The target was the glyoxalase-like domain-containing protein from Amycolatopsis sp. CA-230715.

Target sequence: MMTPNLTIDCADPVRLAEFWREALDYQAGDTPESIVDPEGCGLRLRFQQVPEPKTVKNRMHLDLTDVGGGPGVPLAERTRRVIAKAERLVAAGATVLQVLDPPGMDFYSVVLRDPEGNEFCVK

Starting minibinder sequence: DNYEYEKLYLLQDPDDPNQYTLAVFFRKPDGKLSLRAYEMSKDDGDKKIAELLKKGAILKKVN

All structures and binding changes were predicted by computation, and none was confirmed by measurement.

When introduced into the starting binder, Leu11 to Ile and Phe25 to Ile impaired predicted binding. The binder adopted a different pose: position 11 left target Val90 and Thr95 for Ala76, Thr79 and Arg80, while position 25 left target Ile83 and Glu87 for Val99. Keeping both side chains hydrophobic was apparently not enough to preserve the fit.

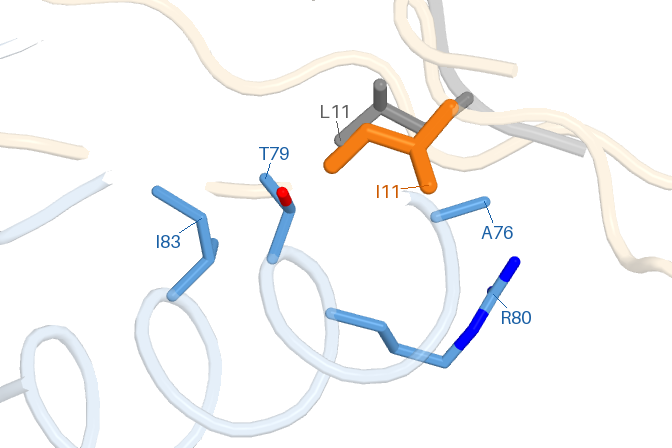
Leu11 to Ile by target Ala76, Thr79, Arg80 and Ile83 (blue), with the old binder laid onto the new pose, the old side chain gray and the new one orange. In every panel, a dashed line is a polar contact in that particular model; only those that persist from model to model count as bonds in the text.

With Tyr9 to Leu and Leu33 to Met, binding was expected to decrease relative to the incumbent, still the starting design. Binder Tyr9 had hydrogen-bonded to target Glu87 and rested against Val90 and Ala91, whereas binder Leu33 only grazed the target. The variant could not be placed reliably, so the lost ring and hydroxyl were only a plausible cause.

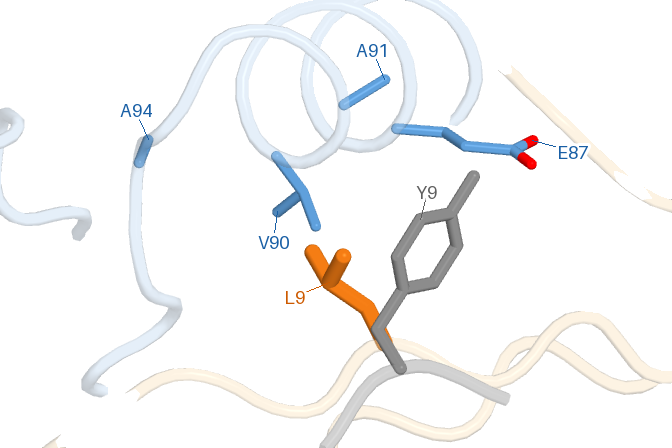
Tyr9 to Leu, laid onto the earlier pose by target Glu87, Val90 and Ala91.

Bearing Leu53 to Glu, the binder was predicted to bind less strongly. This helix residue had made no consistent contact with the target, and the variant's pose was uncertain, so contacts did not explain the loss.

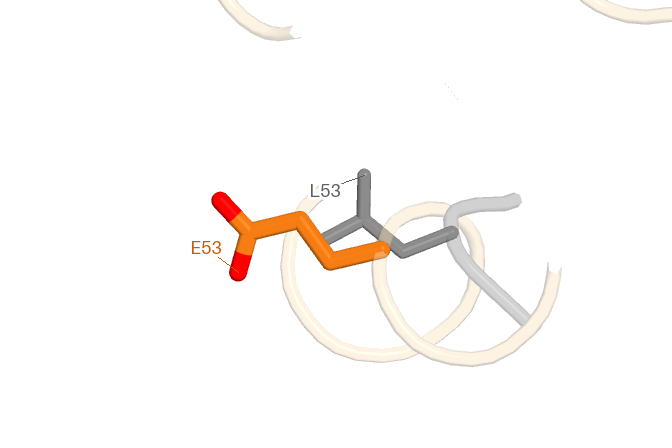
Leu53 to Glu, with no target residue near enough to draw.

Following Leu11 to Val and Phe25 to Leu, modelled binding was weaker, with no dependable pose. Both strand residues became smaller, possibly loosening the fit against target Ile83, Glu87 and Val90, but their effects could not be separated.

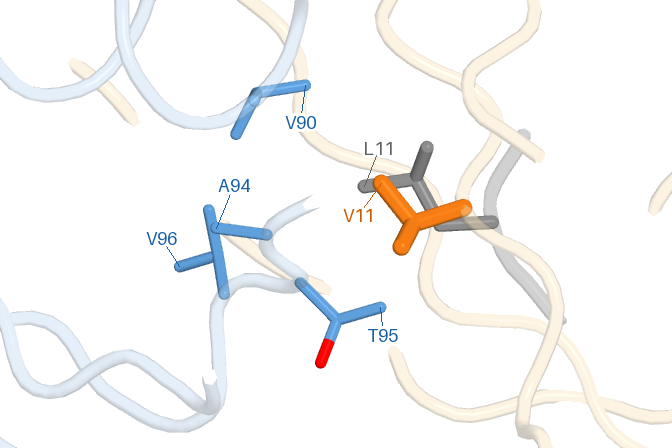
Leu11 to Val, laid onto the earlier pose by target Val90 and Thr95.

Introduced together, Leu11 to Arg and Leu35 to Phe severely impaired predicted binding and left the pose unresolved. Binder Leu35, on the third strand, had nestled among target Ile83, Val96, Val99 and Val110. A ring may have crowded that patch, or arginine's charge may have been unwelcome beside target Val90.

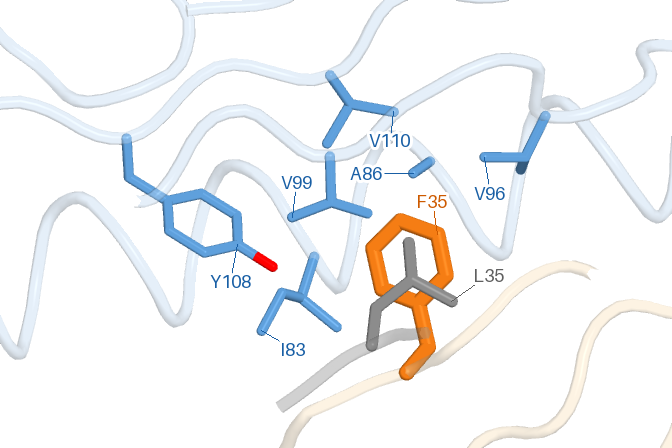
Leu35 to Phe among target Ile83, Val96, Val99 and Val110.

With Tyr9 to Arg and Ser34 to Trp, binding was expected to fall far below the incumbent's. Arginine could in principle have paired with target Glu87, but no reliable pose emerged. Losing the tyrosine ring, or adding bulk where serine had just brushed target Ile83, may have been responsible.

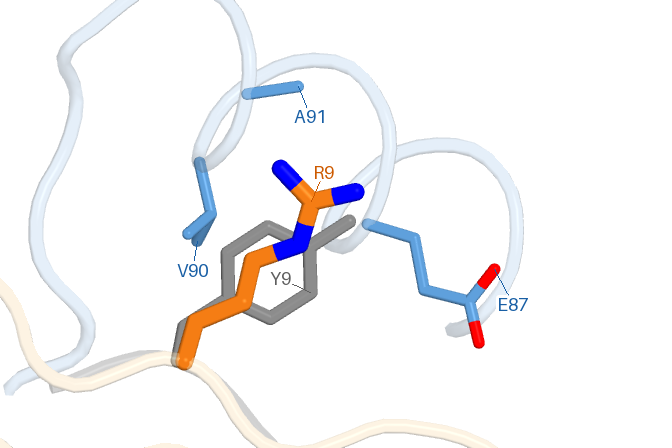
Tyr9 to Arg by target Glu87, Val90 and Ala91.

Bearing Asp15 to Tyr and Ser34 to Phe, the binder was predicted to bind much less strongly. Its loop residue Asp15 had formed a salt bridge with target Arg113. The variant gave up that charge and again put a ring at position 34, but its uncertain placement left the cause open.

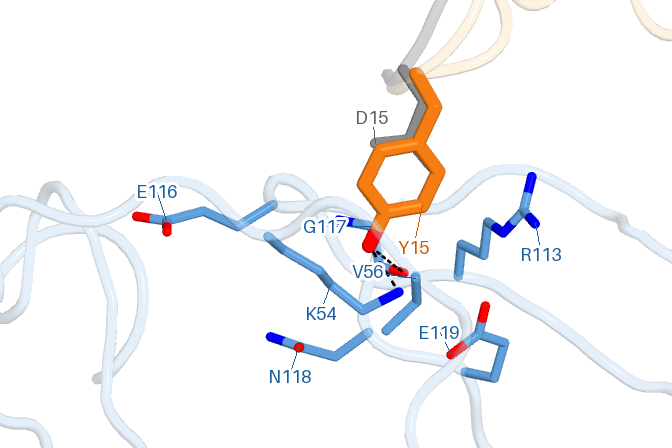
Asp15 to Tyr by target Lys54, Arg113 and Gly117.

Following Ser34 to Pro and Ala37 to Phe, computed binding was much weaker, and the pose was unsettled. Proline, which lacks a backbone amide hydrogen, may have disrupted the third strand. Phenylalanine may also have been too large where binder Ala37 had met target Val96.

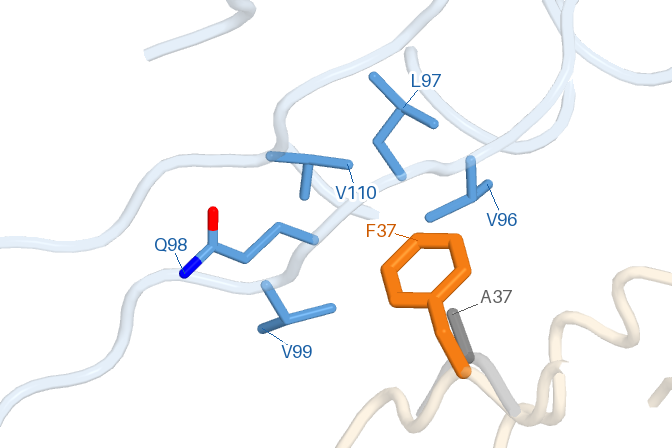
Ala37 to Phe, laid onto the earlier pose by target Val96, Val99 and Val110.

When introduced into the second strand, Ala23 to Asp and Phe25 to Asn greatly impaired predicted binding. The alanine had skimmed target Val96, and the ring had lain against target Ile83 and Glu87. Polar replacements probably suited this largely nonpolar surface poorly, though no trustworthy pose showed it.

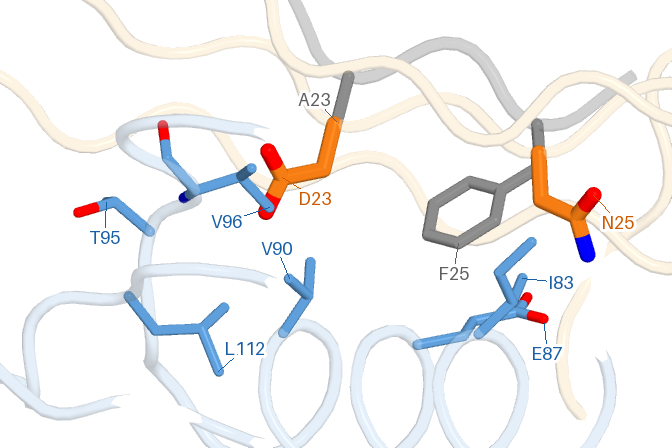
Phe25 to Asn and Ala23 to Asp, laid onto the earlier pose by target Ile83, Glu87 and Val96.

With Lys7 to Val and Asp13 to His, binding was expected to drop sharply relative to the incumbent. These first-strand residues had formed salt bridges with target Glu87 and Arg113, respectively. Removing both may have cost the binder its orientation, which became uncertain.

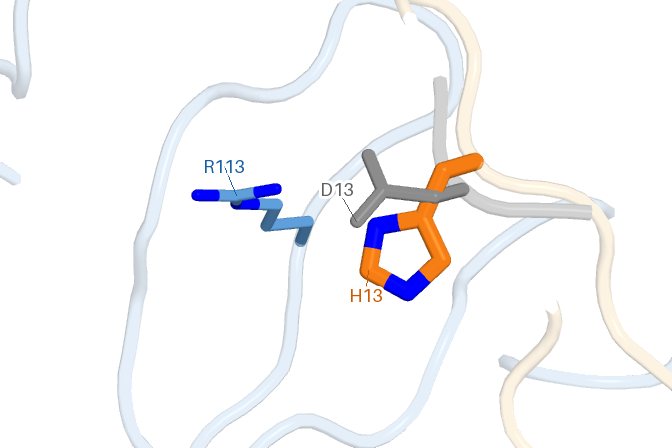
Asp13 to His, laid onto the earlier pose by target Arg113.

Bearing only Ala37 to Leu, the binder was predicted to bind far less strongly and could not be positioned with confidence. Since leucine is also hydrophobic, the result suggested that there was little room against target Val96, consistent with the earlier phenylalanine variant.

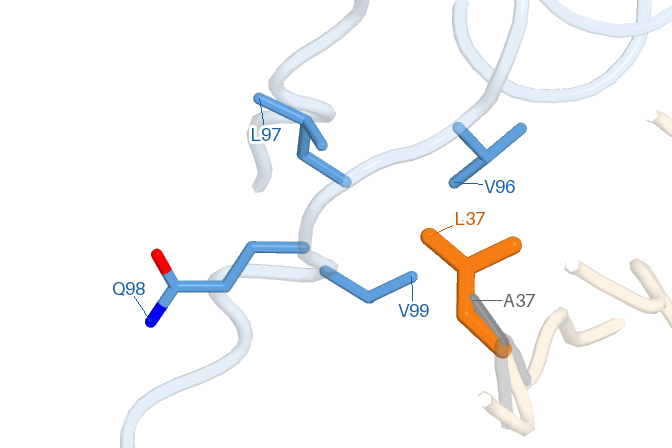
Ala37 to Leu, laid onto the earlier pose by target Val96, Leu97, Gln98 and Val99.

Following Tyr9 to Lys and Asp15 to Tyr, modelled binding was weaker and the pose doubtful. The old side chains had bonded to target Glu87 and Arg113, respectively, and a positive charge at position 9 apparently did not compensate for their removal.

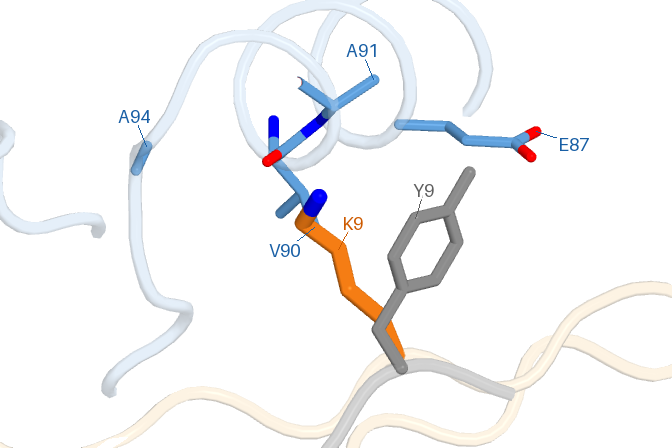
Tyr9 to Lys, laid onto the earlier pose by target Glu87, Val90 and Ala91.

Introduced together, Leu11 to Val and Asp15 to Leu greatly improved predicted binding, and this variant became the incumbent. Binder Val11 kept contact with target Thr95 but released Val90. Binder Leu15 traded the salt bridge with target Arg113 for packing against Lys54 and Gly117, and binder Asn63 gained a backbone-to-backbone hydrogen bond with target Ala91. The pair may have let the binder seat better. Neither mutation was tested alone, and Val11 had earlier fared worse alongside Leu25.

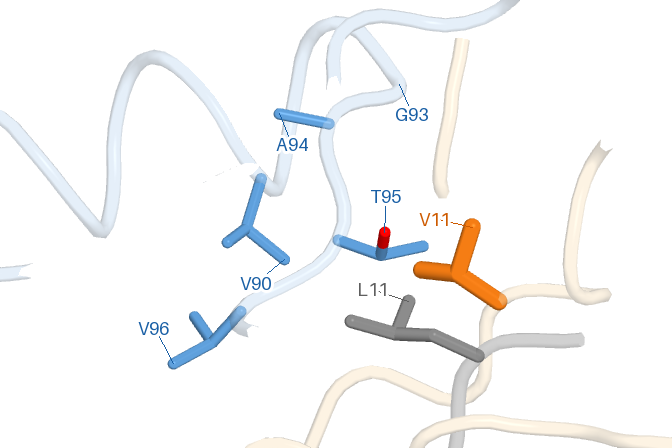
Leu11 to Val by target Val90, Thr95 and Val96.

With Thr21 to Asn added, binding was expected to increase relative to the new incumbent, and the mutation was kept. This second-strand position stayed against target Thr95 and gained a hydrogen bond to the backbone of target Val96. An amide suits an exposed backbone edge, although shedding threonine's branched shape may also have helped.

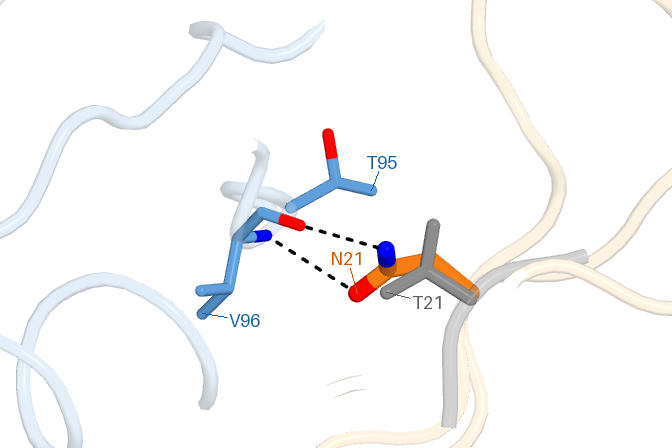
Thr21 to Asn by target Thr95 and Val96.

Bearing Lys7 to Ser and Lys61 to Glu, the binder was predicted to bind more strongly, and both mutations were carried forward. Position 7 exchanged its salt bridge and packing with target Glu87 for a hydrogen bond, while loop position 61 only grazed target Ala91 before and after. A short serine may have cost less to immobilize than lysine, but the shift in overall charge could also have mattered.

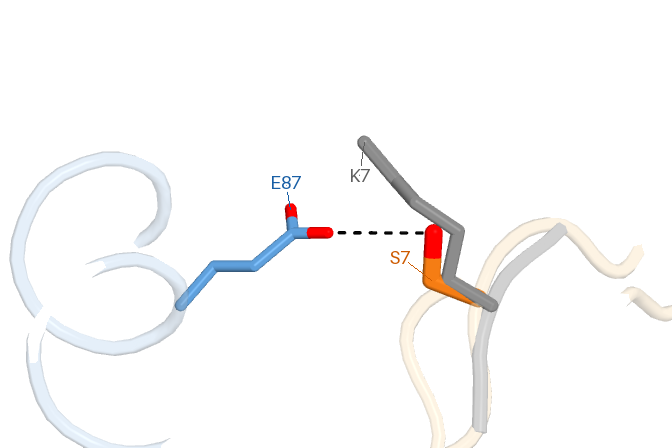
Lys7 to Ser by target Glu87.

Following Pro14 to Glu, computed binding was weaker. Glutamate retained the contacts with target Glu116 and Gly117 and added Pro115. Binder Asp13 regained its bridge to target Arg113, but binder Leu15 lost contact with target Gly117. Proline's rigidity may have shaped the loop, and the new charge may have been repelled by target Glu116.

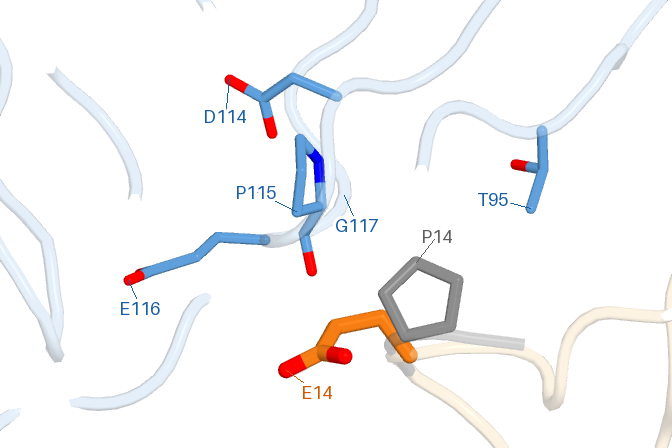
Pro14 to Glu by target Pro115, Glu116 and Gly117.

When introduced into the incumbent, Ser7 to Met and Phe25 to Tyr strongly impaired predicted binding. Methionine touched target Glu87 without serine's hydrogen bond, while tyrosine kept the ring's contacts and bonded to that glutamate's backbone. Crowding was possible, but the contacts alone did not explain so large a loss.

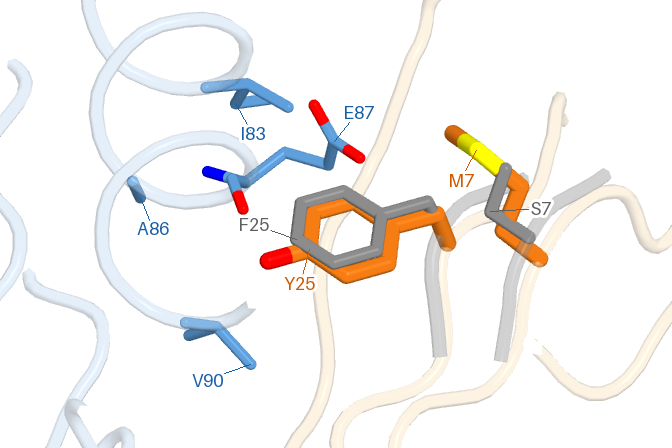
Phe25 to Tyr and Ser7 to Met by target Ile83, Ala86, Glu87 and Val90.

With Asn21 to Ser, binding was expected to stay about level with the incumbent, which was retained. Serine still touched target Thr95 but lost both the packing and the hydrogen bond with Val96. That bond therefore seemed dispensable, and the earlier gain may have owed more to removing threonine's branch.

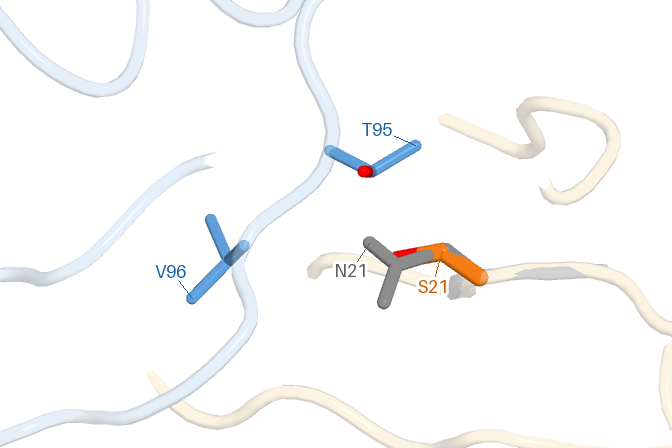
Asn21 to Ser by target Thr95 and Val96.

Bearing Leu15 to Asp and Val62 to Pro, the binder was predicted to bind less strongly. Binder Asp15 and Asp13 both bridged to target Arg113 again, and binder Pro14 and Phe25 gained contacts with target Arg113 and Ala86, respectively. Leucine's packing against target Lys54 and Gly117 was lost and may have been worth more. However, proline at the peripheral position 62 could also have strained the binder's tail.

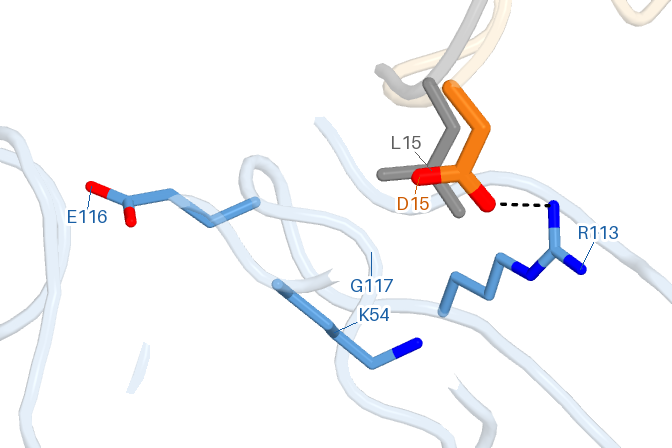
Leu15 to Asp by target Lys54, Arg113, Glu116 and Gly117.

The best design overall combined Lys7 to Ser, Leu11 to Val, Asp15 to Leu, Thr21 to Asn and Lys61 to Glu. It was predicted to bind far better than the starting design, with a confidently modelled interface.

Final sequence: DNYEYESLYLVQDPLDPNQYNLAVFFRKPDGKLSLRAYEMSKDDGDKKIAELLKKGAILKEVN

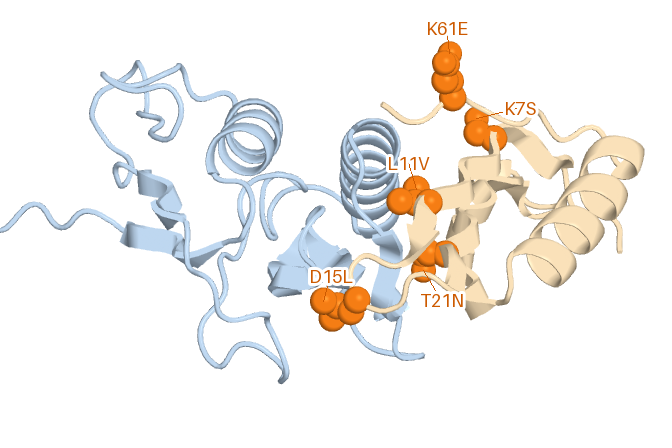
The final complex, with the target pale blue, the binder pale orange and the side chains that differ from the start as orange spheres.

The predictions favored a binder sheet with closely fitted hydrophobic side chains: Phe25 and Leu33 against target Ile83, Leu35 against target Val96, Val99 and Val110, Val11 against target Thr95, and a small Ala37 against target Val96. Target Glu87 was best served by hydrogen bonds from binder Tyr9 and Ser7, while the backbone of binder Asn63 paired with that of target Ala91. Position 21 suited a small polar residue, asparagine or serine. In the binder's loop, the favored design had a rigid Pro14 against target Glu116 and Gly117 and a nonpolar Leu15 against target Lys54 and Gly117, and it needed none of the original salt bridges.

Single mutations argued against a larger residue at binder position 37 and against glutamate at 14 or 53. Less certainly, because the mutations came in pairs, the predictions also disfavored replacing Tyr9, Phe25 or Leu35, or putting an aromatic residue or proline at position 34.